Researcher: The target is L-rhamnose mutarotase from Cytophagales: MQKFTLMLDLKNDPQLIEEYENIHKEIPAYIAKTIKDSGISKMEIFRFENRMVMLIEANDEFSFDEKSKMDSNDPKVVEWETKMAGFQQIIPGTKAGEKWVLAKQIFDL

The starting design is a 67-residue minibinder: SLEPYEGLTREEVEQVLKELADQAEAAWKRGDAERFFRLKYKAARIAAMHGMKAYPYFEKLSGIKLM

Backbone model:
């Protein structure tokens, strides 16, 4: 079992934030299937103001590099990524082409 | 429209994909993430049209996008 915490911001526009949240009440079945097929078993997104945190649980075979490779070759997934980019604000310092940045764990009780 | 790309040879498609990736990198460096993803989407569709993969051209621009 692998666990990941990731961060991304939304554009600070109340209407865009509301629309983003509405879209995530039920995402396209194709997108959900690609996520589950990659080995992700749980994905949760939390928001405070325009800041988001994503929590992922995945099996031991899951790889971000492999998912990125498969997604980049899938026009339906890239279309979804493009639509989502209209709502999102890249956090300064994020690597080129990356949206969600992996958070570094600095404490474990 | 993707019609201009339908008749291209493999070598011509490879050059188009390289050019799109270069443009996408430039857009990212300018802070234009929306243009980056539009160019990536165009590249993915052109590659798929020809039975090719766009990922090799975008590999160093790849990362976590998900939701």
């Amino acid at each position: 079992m692998q666990k990941f915490t990731l961060m991304l911001d939304l554009k600070n526009d109340p209407q865009l934030i509301e629309e983003y949240e509405n879209i995530h009440k039920e995402i396209p079945a194709y997108i959900a299937k690609t996520i589950k097929d990659s080995g992700i078993s749980k994905m949760e997104i939390f928001r405070f103001e325009n800041r988001m945190v994503m929590l992922i649980e995945a099996n031991d075979e899951f790889s971000f590099d492999e998912k990125s490779k498969m997604d980049s070759n899938d026009p339906k997934v890239v279309e979804w990524e493009t639509k989502m980019a209209g709502f999102q604000q890249i956090i300064p310092g994020t690597k080129a082409g990356e949206k969600w940045v992996l958070a570094k764990q600095i404490f474990d009780l | 429209s993707l019609e201009p790309y339908e008749g291209l040879t493999r070598e011509e498609v490879e050059q188009v994909l390289k050019e799109l990736a270069d443009q996408a990198e430039a857009a990212w460096k300018r802070g234009d993430a929306e243009r980056f993803f539009r160019l990536k989407y165009k590249a993915a569709r052109i590659a798929a049209m020809h039975g090719m993969k766009a990922y090799p051209y975008f590999e160093k621009l790849s990362g976590i996008k998900l939701m």

Where do they meet?

Modeller: Every structure and binding outcome here comes from computation, not experiment. The binder's second helix lies along the target helix spanning Pro75 to Gly86. Its first helix meets the target loop around Gly97, and its third sits by target Ser72 and Asn73. Its tail, Gly63 to Met67, reaches among target residues including Leu6, Met43, Met54 and Trp100.

Researcher: With that design as the template, what does p.Lys40Trp do in the second helix?

Modeller: It is predicted to impair binding severely. Binder Lys40 hydrogen-bonds to target Ser72, rests against Val78 and forms a salt bridge with Glu81. The mutant cannot be placed reliably, so its contacts are unknown, but a rigid indole probably fits poorly where a slender, flexible chain reaches polar partners.

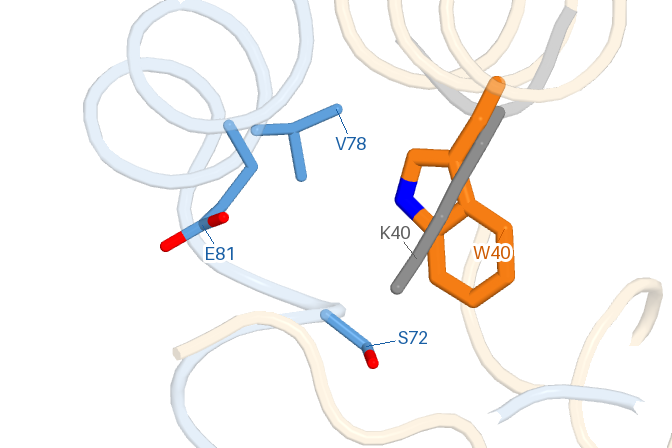
The p.Lys40Trp substitution near target Ser72, Val78 and Glu81, with the old side chain gray, the new one orange and target residues blue. The close-ups each come from a single predicted structure, whose polar contacts are dashed; some don't hold up in repeat predictions, and the text doesn't count them.

Researcher: And p.Ala44Lys, a turn further along?

Modeller: That is expected to hurt badly. The binder alanine's methyl group sits against target Pro75 and Val78, and with lysine no dependable complex emerges. A long, charged side chain likely finds too little room on this nonpolar patch.

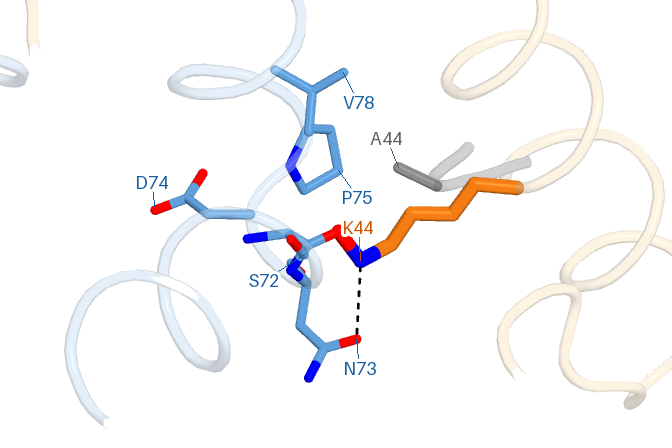
The p.Ala44Lys substitution beside target Ser72, Pro75 and Val78.

Researcher: What about p.Leu66Arg in the tail?

Modeller: Binding is predicted to be greatly impaired. Binder Leu66 nestles against target Met54 and Lys67. The mutant's position is uncertain, though arginine would plausibly spoil a hydrophobic contact while bringing positive charge near the target lysine.

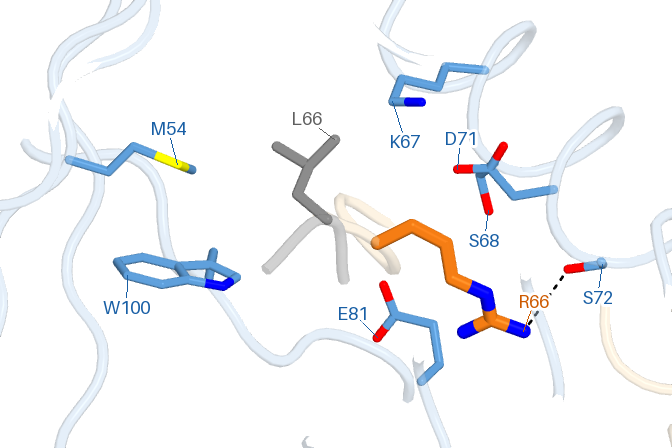
The p.Leu66Arg substitution with target Met54, Lys67, Asp71 and Trp100.

Researcher: How does p.Tyr41Arg fare in the second helix?

Modeller: It is expected to hurt. The binder tyrosine covers target Val78 and Glu79. Arginine leaves Val78, touches target Thr82 and forms a salt bridge with Glu79, as binder Arg45 now does too. The new charge pairs apparently fail to repay the lost nonpolar contact.

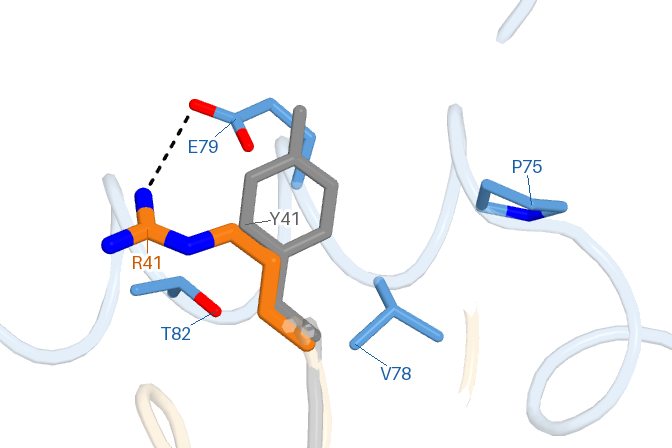
The p.Tyr41Arg substitution facing target Pro75, Val78, Glu79 and Thr82.

Researcher: In the third helix, what comes of p.Tyr55Met?

Modeller: This mutant is predicted to impair binding sharply. Binder Tyr55 lies across target Ser68, Lys69 and Ser72, with a backbone hydrogen bond to Asn73. Methionine yields no trustworthy arrangement, suggesting that a thin, flexible chain cannot replace the ring's broad face.

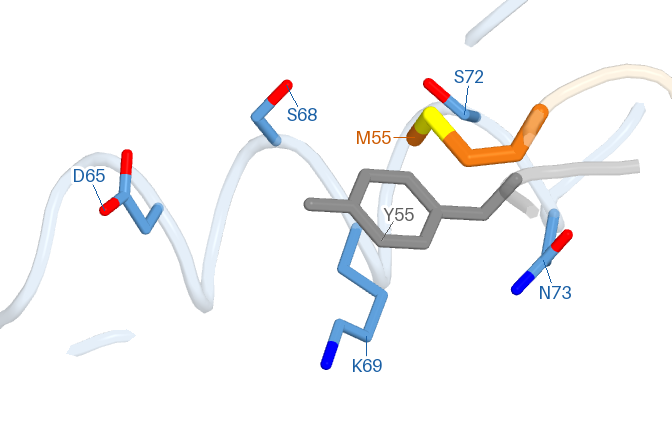
The p.Tyr55Met substitution alongside target Ser68, Lys69, Ser72 and Asn73.

Researcher: And p.Arg38Tyr, back in the second helix?

Modeller: It is expected to hurt. Both the old and new binder side chains only graze target Thr82, so the contacts do not explain the loss.

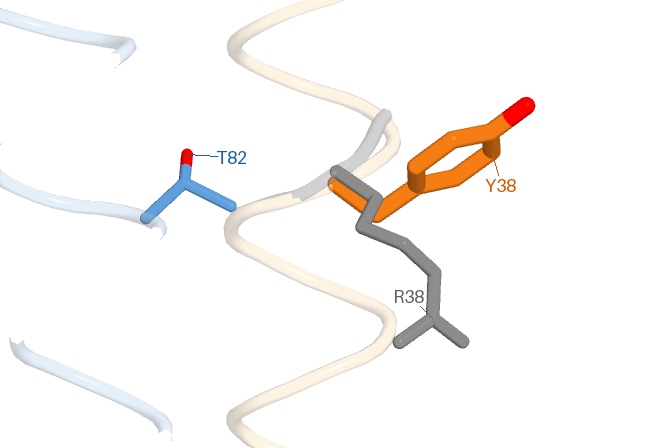
The p.Arg38Tyr substitution near target Thr82.

Researcher: What does p.Ala48Val do, further down that helix?

Modeller: It is predicted to improve binding, and this mutant becomes the template. Like alanine, the binder's valine meets target Pro75, and its extra methyl groups may cover the ring more fully. Binder Ile64 also gains contact with target Glu98, including a backbone hydrogen bond, so the benefit may not be wholly local.

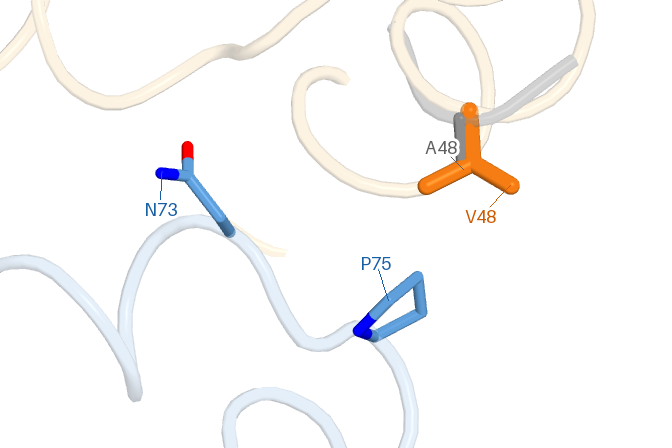
The p.Ala48Val substitution beside target Asn73 and Pro75.

Researcher: On that template, what about p.Gly63Asn in the tail?

Modeller: It is expected to hurt a great deal. Binder Gly63 only brushes target Ser68, Gly97 and Glu98 in this template, and the mutant has no reliable placement. Those light contacts explain little; perhaps the tail needs glycine's small size or backbone freedom.

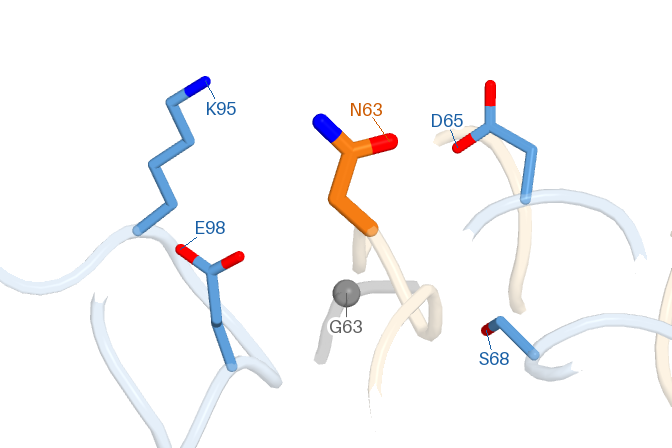
The p.Gly63Asn mutant laid onto the earlier design's pose, with target Asp65, Ser68, Lys95 and Glu98.

Researcher: How about p.Phe37Leu in the second helix?

Modeller: Leucine is predicted to impair binding heavily. Binder Phe37 fits among target Glu81, Thr82, Ala85 and Lys99, spanning a helix and a loop. How the mutant would sit is unresolved, but hydrophobicity alone seems insufficient without the ring's reach and flat shape.

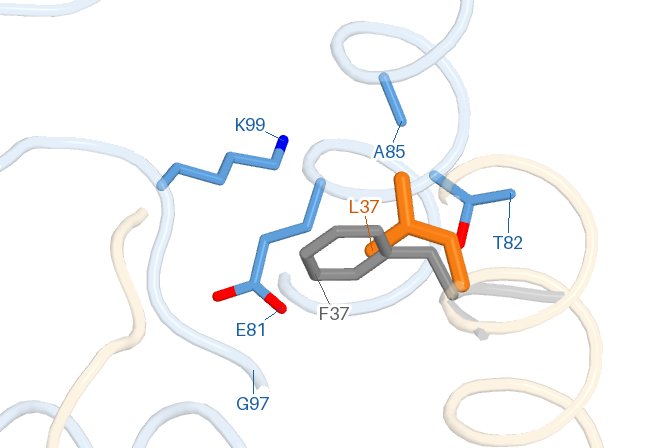
The p.Phe37Leu mutant overlaid on the earlier design's pose, with target Glu81, Thr82, Ala85 and Lys99.

Researcher: What happens with p.Tyr41Leu?

Modeller: That is expected to help, and Leu41 joins Val48 in the template. Leucine keeps the contacts tyrosine has here with target Pro75, Val78 and Glu79, while binder Arg45 gains a salt bridge to target Glu79. That bridge also appears with p.Tyr41Arg, so the difference likely lies in leucine's compact nonpolar fit.

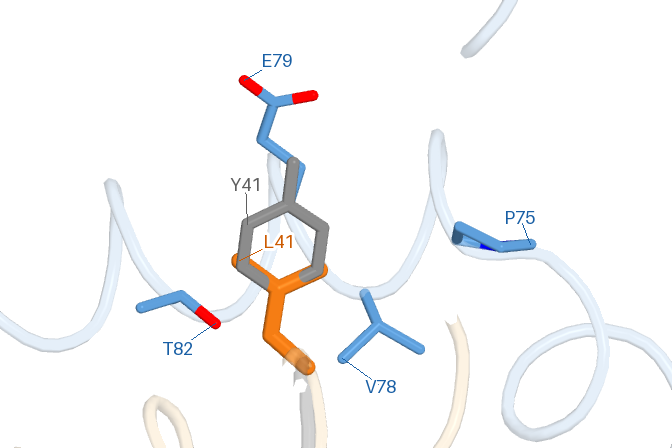
The p.Tyr41Leu substitution facing target Pro75, Val78, Glu79 and Thr82.

Researcher: And p.Trp28Lys in the first helix?

Modeller: Binding is predicted to be strongly impaired. Binder Trp28 spreads over target Ile90, Lys95, Ala96 and Gly97, whereas lysine retains only Ala96 and Gly97. Binder Phe36 also loses target Gly97, and binder Ile64 no longer rests against target Trp100. The indole may brace this whole side of the interface.

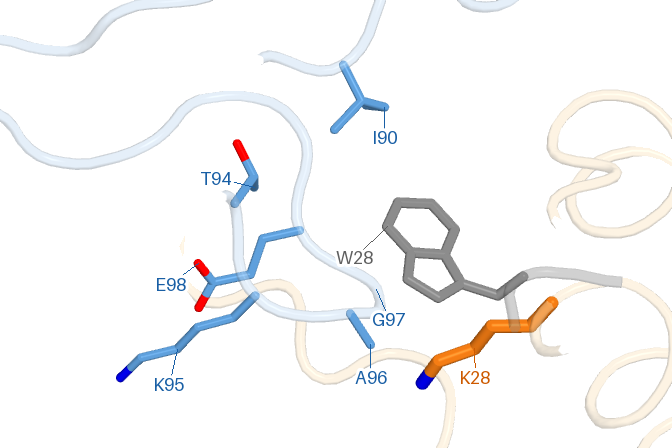
The p.Trp28Lys substitution by target Ile90, Lys95, Ala96 and Gly97.

Researcher: What does p.Lys65Ser do in the tail?

Modeller: It is predicted to improve binding greatly, so the template now carries Ser65 too. Serine gives up lysine's hydrogen bond to the target Gly97 backbone and makes one to target Lys99, keeping the Glu81 contact and the backbone bond to Trp100. Elsewhere, binder Ala33, Ser62 and Leu66 gain contacts with target Ile90, Ser72 and Met43, respectively. Removing bulk and positive charge beside target Lys99 may let the tail settle.

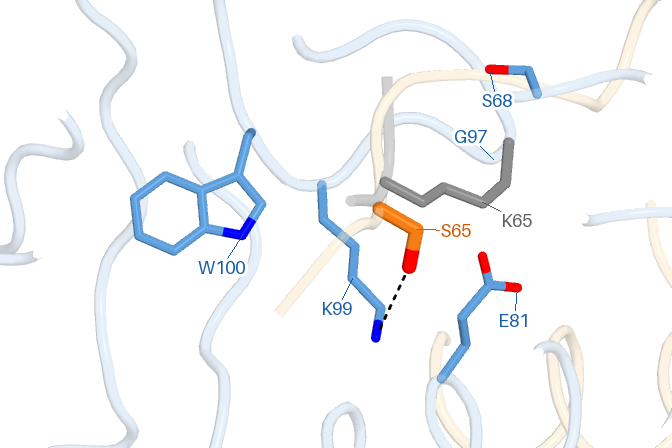
The p.Lys65Ser substitution among target Glu81, Gly97, Lys99 and Trp100.

Researcher: Next door, what about p.Leu66Ile?

Modeller: Predicted binding is essentially unchanged, and the template keeps leucine. Both isomers contact target Met43, Met54 and Lys67, although the backbone hydrogen bond moves from target Trp80 to Trp100. Taken with the arginine mutant, this suggests that nonpolar character matters more here than branching.

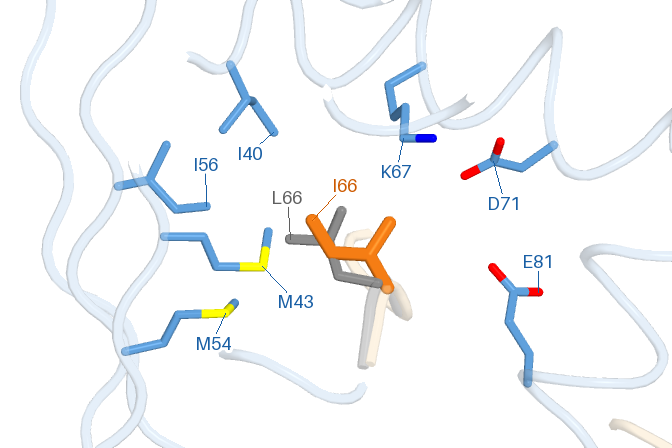
The p.Leu66Ile substitution with target Met43, Met54 and Lys67.

Researcher: How does p.Leu41Lys compare?

Modeller: It is expected to hurt. The binder lysine keeps target Val78 and forms a salt bridge with Glu79, but loses Pro75, and binder Arg45 loses its own bridge. As with arginine, charge here seems a poor trade for nonpolar coverage.

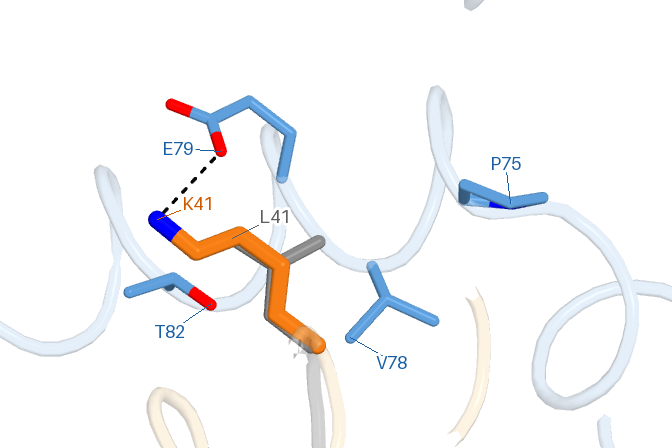
The p.Leu41Lys substitution facing target Pro75, Val78, Glu79 and Thr82.

Researcher: And p.Phe37Gln?

Modeller: Glutamine is predicted to impair binding severely. It stays against target Lys99 and hydrogen-bonds to the Glu98 backbone, but abandons the ring's contacts with Glu81, Thr82 and Ala85. The binder shifts, and its Trp28 loses target Ile90 and Lys95. Together with the leucine mutant, this points to the ring as an anchor.

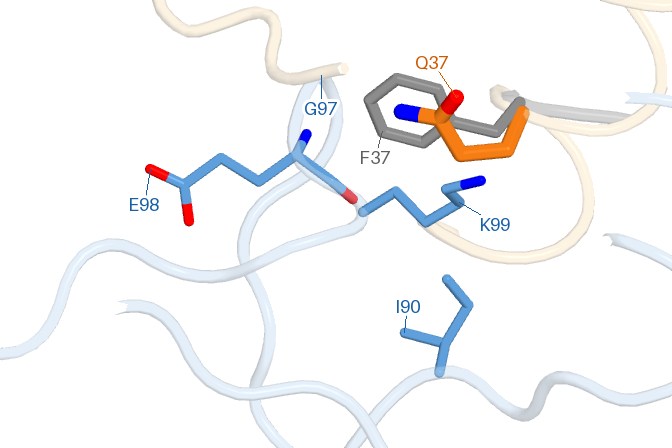
The p.Phe37Gln substitution with the old binder laid onto the new pose, near target Ile90, Gly97, Glu98 and Lys99.

Researcher: At the tail's tip, what comes of p.Met67Leu?

Modeller: It is expected to make little difference, so methionine stays. Either binder residue contacts target His24, Ile27, Met43, Ile45 and Trp80, with backbone hydrogen bonds to Tyr20 and Gln88. Leucine trades target Met54 for Ile35, suggesting that this largely hydrophobic pocket accepts both shapes.

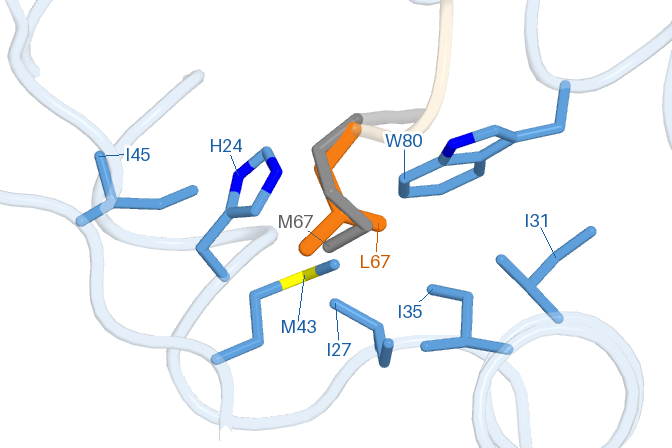
The p.Met67Leu substitution among target His24, Ile27, Ile35, Met43, Ile45 and Trp80.

Researcher: What about p.Ile64Asp, also in the tail?

Modeller: That is predicted to impair binding. Binder Ile64 tucks against target Leu6, Phe64, Trp100 and Leu102. Aspartate preserves the backbone pairing with target Lys99 and Trp100, but of those hydrophobic contacts keeps only Phe64. It also lies near the like charge of target Glu98, which probably adds to the cost.

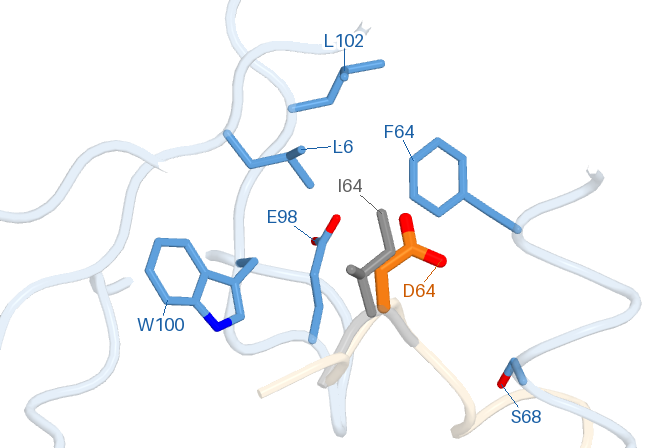
The p.Ile64Asp substitution with target Leu6, Phe64, Glu98, Trp100 and Leu102.

Researcher: And p.Tyr55Trp?

Modeller: It is expected neither to help nor to hurt, and the template keeps tyrosine. The binder tryptophan retains target Lys69, Ser72 and the backbone hydrogen bond to Asn73, and adds Ser68. Given the methionine mutant, an aromatic face seems to matter, with no evident reward for a larger one.

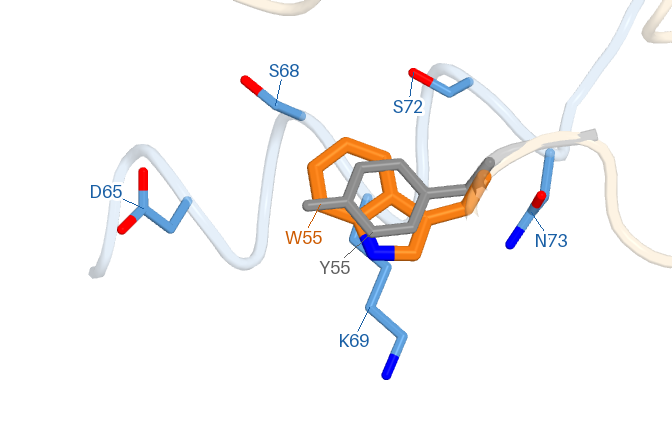
The p.Tyr55Trp substitution alongside target Ser68, Lys69, Ser72 and Asn73.

Researcher: Which design is best overall?

Modeller: The one carrying p.Ala48Val, p.Tyr41Leu and p.Lys65Ser, which together are predicted to improve binding greatly over the start, with a confidently modelled interface. Its sequence is: SLEPYEGLTREEVEQVLKELADQAEAAWKRGDAERFFRLKLKAARIAVMHGMKAYPYFEKLSGISLM

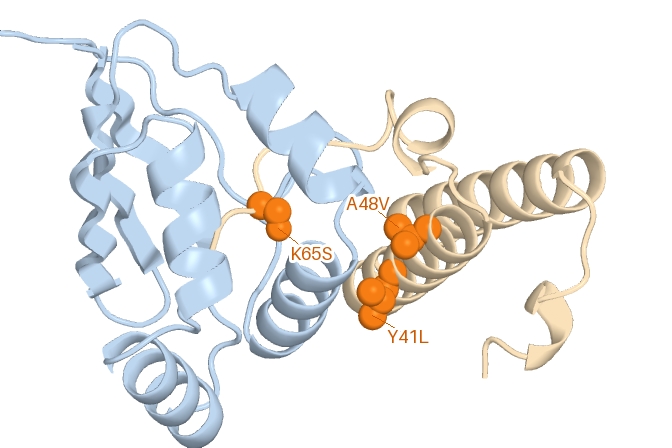
The whole final complex, with the target pale blue, the binder pale orange and side chains that differ from the start as orange spheres.

Researcher: What does this target want from a binder?

Modeller: The predictions favor aromatic anchors on the binder's helices: Trp28 against the target loop around Ala96, Phe37 between target Thr82 and Lys99, and tyrosine or tryptophan at 55 over target Lys69 and Ser72. Around target Pro75 they favor compact nonpolar residues, namely binder Leu41, Ala44 and Val48. Nearby, binder Lys40 reaches target Ser72, and binder Arg45 pairs with target Glu79.

In the binder's tail, they favor glycine at 63, a small polar serine at 65, and hydrophobic side chains around it: isoleucine at 64, leucine or isoleucine at 66, and methionine or leucine at 67. They argue against charge at binder positions 41, 44, 64 and 66, against tryptophan at 40 or tyrosine at 38, and against removing the aromatic anchors. Here, a new salt bridge or hydrogen bond is not expected to help when it costs a well-fitted nonpolar contact.